Our starting design is a minibinder of 66 residues, folded into two helices that lie against the UPF0319 protein YPTS_1566 from Yersinia pseudotuberculosis.

Target sequence: MTLKLTPEIDLLVVDGKNMSGSLLKGADSLELNSGMHQILFKVIKPLPTDPLVLYSSPPLIVVFNAHNTRSVAIKLPVINTLRDGHQFSKNPLYQLIGDNGHPLSVRHDVLRQDHLNNSTTLETVMAAYNVGKYNASVPAFAAIPPSPVSAVPGTTIPVAGVNTPHKTASLQGENVTEQMLQYWFLQANPETQKRFLIWAKKQPIH

Starting binder: SLTEEEREERANLALDAMRAARRIRAIEASGDDSEESREKLRSYMIALMEARIKIIRLLERARRRQ

A model of the two together, with the target as the first chain:
């Protein structure tokens, strides 16, 4: 079964597994086995406003059964204004659409602020959620009660996680050329940077 | 100012850029240094810059109109 992913969907946790270090996080689709699945995701969307504003939802939990469907897509409502975003954050009304074009029966919830401890991983947060018997809890994805000594090492390499700050992207045109020049300069190695600066110093200013 | 159509086009291009940036960060975070991952990284960086160039051209067209 194929879970279809649009660019607005930022996968965080799938069936208790954190997606932050996975190449699957950037994929256009995810292959899932038949049966019950739980995903934690956010909706992140640039709004067609002037200036452009980046909307970000609270983390959303959805549980569905992938029985008798070849594909599932997340259908979001239209979010074009800050008011639309505020309403979606308060009451996230979205559907999972099967390959027949009809909505699946789902359980869903919002991961609340009191579940989001900055000192814990999302896997730990979801495991605790799944023990807690909330609307979208799946006990099978809860943390296993103490695994006494049978720890299997080496499944999680610490991600050199760059939490890129969420930029309030002002994509107005006045500085875009400068931003692109700065972007490529900062990507270059020191030797290329040095050569570029020598070249740039010799250029006339228009 | 931008028309409604231009604001939507810019938002869609910004979404394309965001997807490319997410894919770049995922490769960087994975630590995967395979040839396949390096080729994908190059492809995603091109997609990011193409989206940004299209935004620049859109904004320049709008500026010249005014």

Every structure and binding change here is a computational prediction, not an observation.

The binder's first helix supplies most of the interface. Its residues from R7 to M18 follow the target's I44 to L52 stretch, while its R22 and R23 form salt bridges with target D10 and D28. The second helix rests M45, M49 and I56 against a hydrophobic target surface made of V176, M180, Y183 and W184.

We begin by mutating the binder: L to Q at position 15, A to G at 26, L to Y at 48 and L to V at 58. L15 lies against target P7, E8 and P46, A26 grazes target S22 and L23, and the others make no lasting contact. Is this favourable or unfavourable for binding?

Favourable, by prediction, and the variant becomes the current lead. The pose shifts, Y48 reaches target V176, and Q15 keeps leucine's neighbours while hydrogen bonding to the target backbone at P7 and I44. An amide that satisfies backbone groups plausibly helps, though no mutation is isolated.

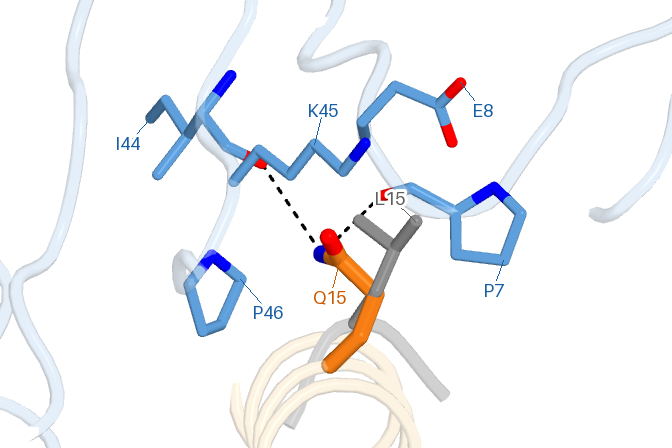
L to Q at position 15, with the old side chain gray, the new one orange, and target P7, E8, I44, K45 and P46 blue. In every panel, a dashed line is a polar contact in that particular model; some don't hold up in repeat predictions, and the text doesn't count them.

Do A to V at position 14, Q to L at 15, R to K at 23 and R to N at 52 make the binder stickier? A14 touches target P46, Q15 holds its backbone bonds, and R23 and R52 hydrogen bond to target G26 and T177 respectively.

No, it is modelled as less sticky. In a shifted pose V14 adds target L52 and L171, but the other mutated positions lose their hydrogen bonds, which probably outweighs the extra packing.

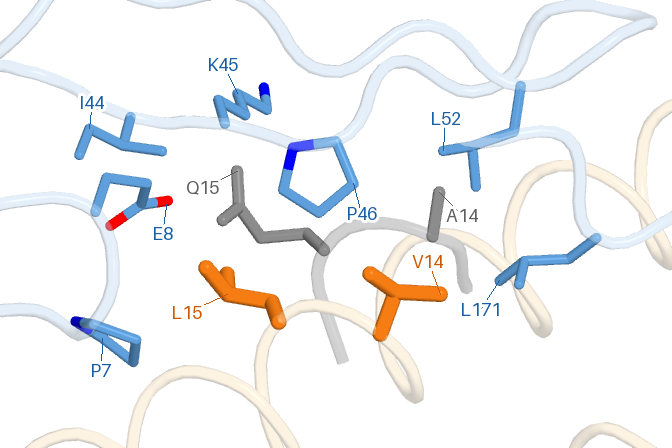
Q to L at position 15 and A to V at 14, near target P7, I44, P46 and L52.

Now take M to T at position 18, S to M at 37, Y to I at 48 and M to I at 49. On the target, M18 covers I44, P46 and L54, while the others meet L23 (faintly), V176 and M180 in turn. Is affinity gained or lost?

The predicted loss is large, with no reliable pose. Shorter, branched side chains at 18, 48 and 49 may fit these hydrophobic surfaces poorly.

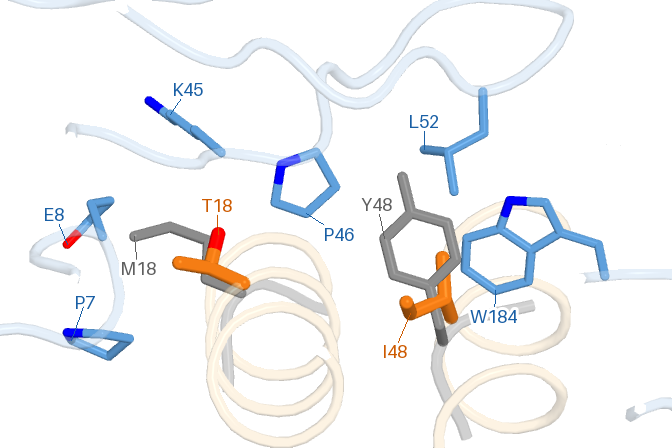
M to T at position 18 and Y to I at 48, the old binder overlaid on the new pose, with target P46, L52 and W184.

Binder M45 and M49 both touch target M180, and R52 bonds to target T177. Would M to F at positions 45 and 49, with R to N at 52, bind better or worse?

About the same, the model says, so the current lead stays. All three positions lose steady contact, but the binder shifts, bringing M18 onto target M180, and A21 and I24 onto target W184. That may compensate.

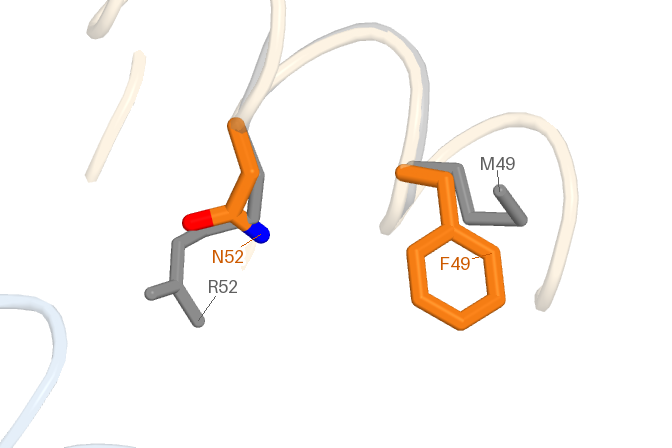
R to N at position 52 and M to F at 49, the old binder overlaid on the new pose.

How does binding compare after L to H at position 2, R to K at 23, R to W at 25 and I to W at 27? L2 brushes target D50, R23 holds target G26 and D28, R25 has no regular partner, and I27 leans on target L23.

Computed binding is far weaker. No dependable pose emerges, so contacts cannot tell us why.

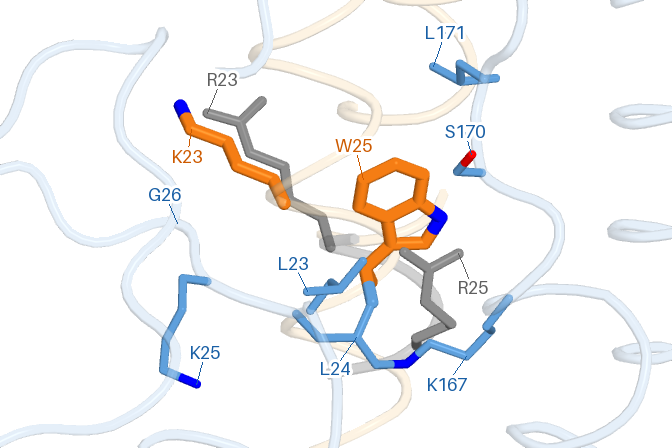
R to W at position 25 and R to K at 23, with target L23, K25, G26 and L171.

The next round brings D to A at position 16, R to W at 22 and A to Q at 29. D16 lacks steady contact, R22 bonds to target D10 and the P7 backbone, and A29 skims target S20 and G21. Where does this variant stand?

Far behind the current lead in predicted binding. Its placement is uncertain, and we cannot pin the loss on any one mutation.

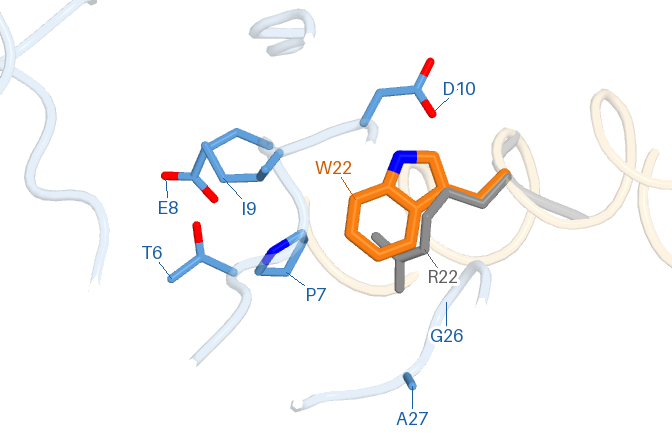
R to W at position 22, the old binder overlaid on the new pose, with target P7, I9, D10 and G26.

Consider L to Y at position 2, Q to Y at 15, R to Y at 19 and G to D at 26. Q15 bonds to the target backbone, R19 pairs with target D28, and L2 and G26 make only glancing contact. Favourable or unfavourable?

Strongly unfavourable in the prediction, with no trustworthy pose. Perhaps the tyrosines cannot replace the amide's bonds or the arginine's charge.

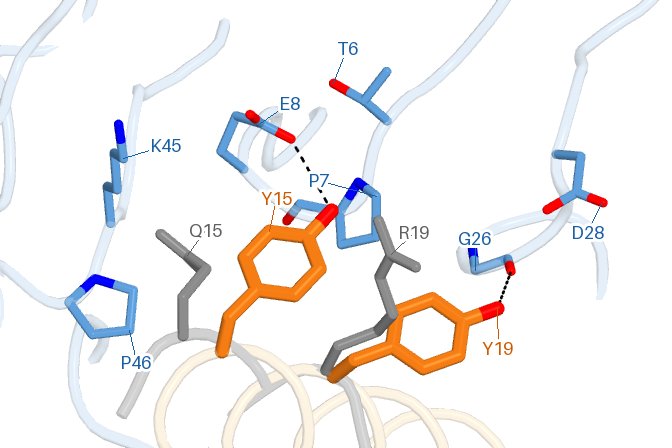
Q to Y at position 15 and R to Y at 19, with target P7, E8, D28 and P46.

Binder S1 grazes target D50, E4 has no steady partner, and R42 just reaches target Y183 and W184. Do S to G at position 1, E to P at 4 and R to M at 42 make it stickier?

No, it is expected to be slightly less sticky. M42 finds target F185, A188 and T192, but the binder moves, R7 loses its backbone bond to target P48, and M45 leaves target M180. The new packing seems not quite to repay those losses.

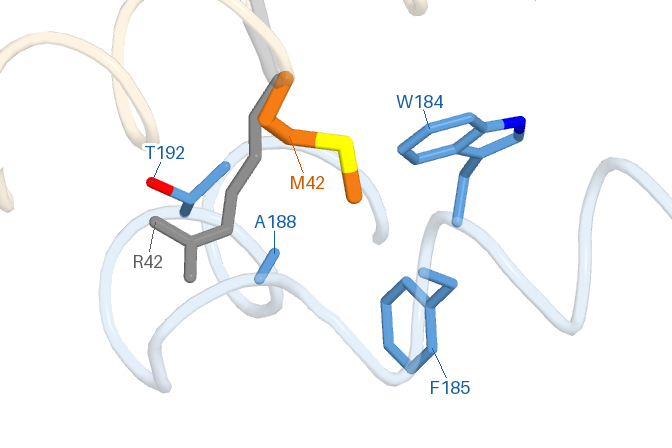
R to M at position 42, the old binder overlaid on the new pose, with target W184, F185, A188 and T192.

Do we gain or lose affinity with R to W at position 22, E to L at 28, E to P at 35 and K to L at 40? Of these, only R22 steadily engages the target, at P7, D10 and K25.

We gain predicted affinity, and this becomes the current lead. W22 gives up the salt bridge and lies against target I9, D10, G26 and I44. As the pose shifts, R23 trades its bonds to target G26 and D28 for the backbone of L23 and K25. Burying an indole against isoleucines may help, but the same tryptophan appeared in a much poorer variant, so its companions evidently matter.

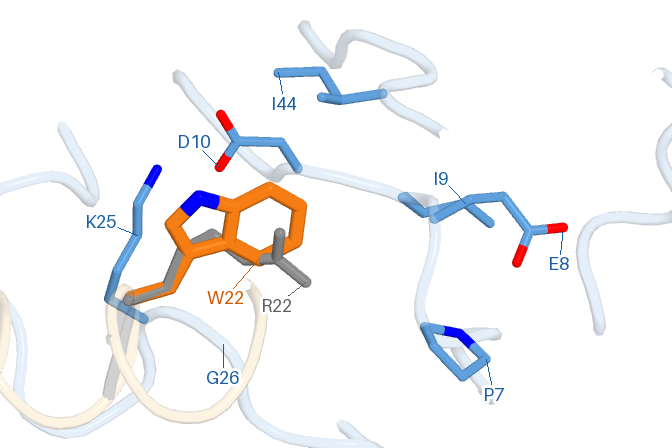
R to W at position 22, the old binder overlaid on the new pose, with target I9, D10, G26 and I44.

Would A to V at position 14, I to A at 27 and A to Q at 29 bind better or worse? A14 sits on target P46, I27 on target L23, and A29 skims target S20 and G21.

Slightly better, as computed, and all three carry forward. V14 spans target P46 and L52, while A27 and Q29 touch only lightly, and R23 regains its bonds to target G26 and D28. Valine's added packing may contribute, now that Q15, R23 and R52 are retained alongside it.

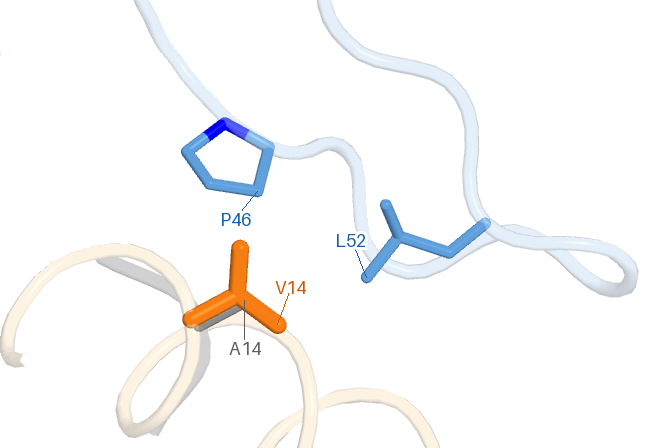
A to V at position 14, beside target P46 and L52.

Try E to Q at position 8, D to S at 32, R to M at 42 and Y to A at 44. D32 rests on target L23 and R42 on target W184, while E8 and Y44 brush target P48 and L23 respectively. How does this variant bind?

Far more weakly than the current lead, by prediction. Those peripheral contacts may matter together, but without a credible pose the cause stays open.

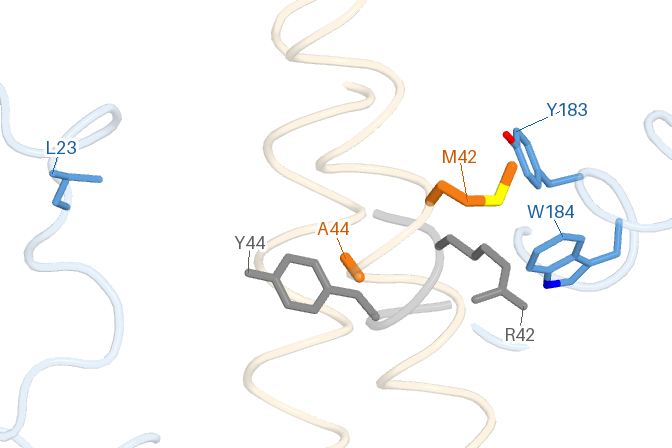
R to M at position 42 and Y to A at 44, with target L23, Y183 and W184.

Where do Q to L at position 15, R to K at 23, Q to E at 29 and M to F at 45 leave us? Q15 and R23 bond to the target backbone, Q29 grazes target S20 and G21, and M45 covers target M180, Y183 and W184.

Behind the current lead in modelled binding. E29 gains a backbone bond to target G21, but L15 and K23 make none, and F45 keeps only target M180. Since K23 still pairs with target D28, charge alone may not replace arginine there.

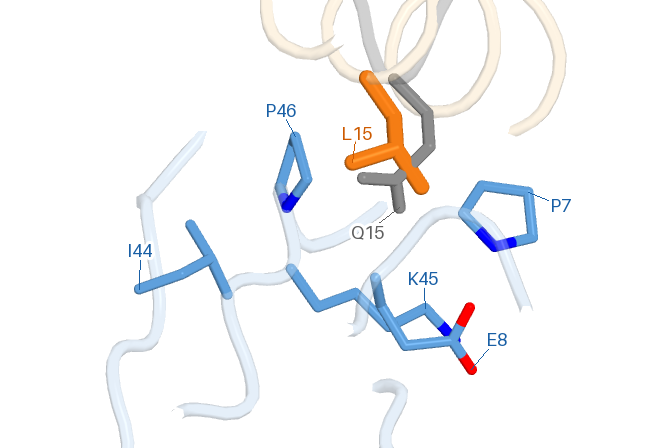
Q to L at position 15, with target P7, E8, I44, K45 and P46.

Binder L28 has no lasting contact, R42 touches target W184, and Y48 covers target V176 and M180. Are L to N at position 28, R to I at 42 and Y to N at 48 favourable or unfavourable?

Unfavourable, the model predicts. The binder shifts, I42 loses contact, N48 moves to target W184, and V14 leaves target L52. A small polar residue probably substitutes poorly for tyrosine's ring.

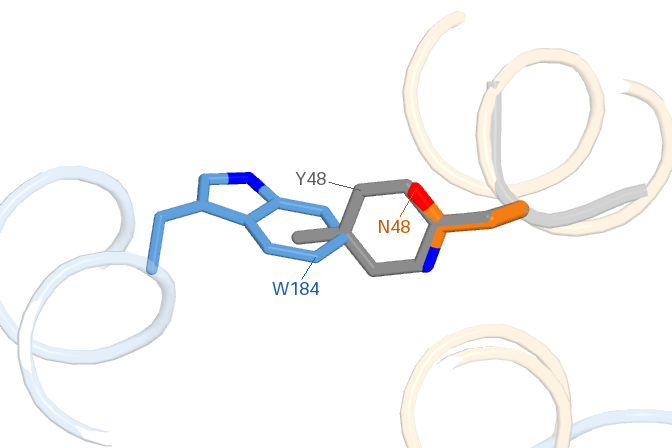
Y to N at position 48, the old binder overlaid on the new pose, with target W184.

Do S to H at position 1, R to I at 10 and Y to A at 48 make the binder stickier? S1 brushes target D50, R10 bonds to the target's T49 backbone and touches its L52, and Y48 lies on target V176 and M180.

No, it is predicted to be far less sticky. In an altered pose, I10 scarcely reaches target L52, and H1 and A48 have no steady partners. Losing an anchor on each helix is a likely explanation.

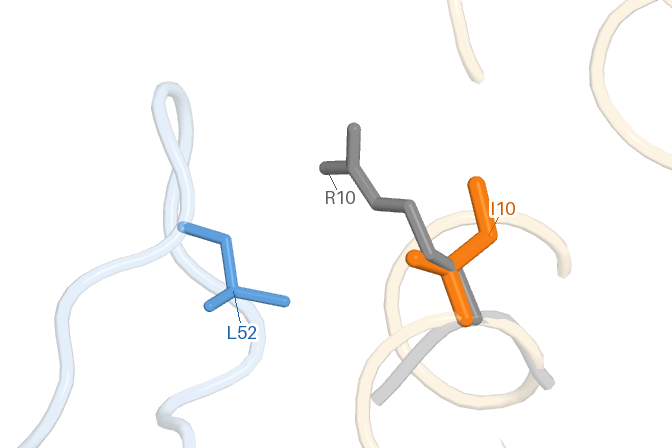
R to I at position 10, the old binder overlaid on the new pose, with target L52.

The best design overall therefore combines the mutations of the first, ninth and tenth rounds. It is predicted to bind far better than the start, with moderate confidence in its modelled interface.

Final binder: SLTEEEREERANLVQDAMRAAWRIRGALQSGDDSPESRELLRSYMIAYMEARIKIIRVLERARRRQ

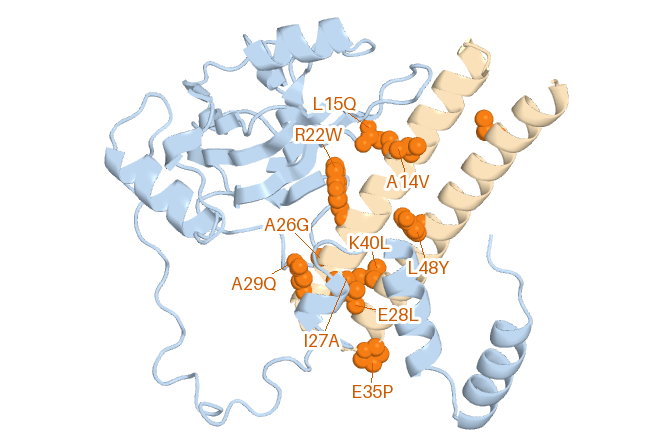
The final complex, target pale blue and binder pale orange, with side chains that differ from the start as orange spheres.

So what does this target want? On the binder's first helix, the predictions favour side chains that hydrogen bond to target backbone: arginines at 7, 10 and 23, and glutamine at 15. Binder R19 and R23 also pair with target D28. Between these polar anchors, they favour hydrophobic packing, with V14 on target P46 and L52, M18 on target I44, P46 and L54, and, in a suitable background, W22 on target I9 and I44. On the second helix, they favour tyrosine at 48 over target V176 and M180, with methionines at 45 and 49 alongside, though phenylalanines there are tolerated in one combination.

The predictions disfavour variants that remove the backbone bonds at 10, 15 or 23, or shrink the side chains at 18 or 48. Because mutations always arrive in groups, each of these preferences remains an inference.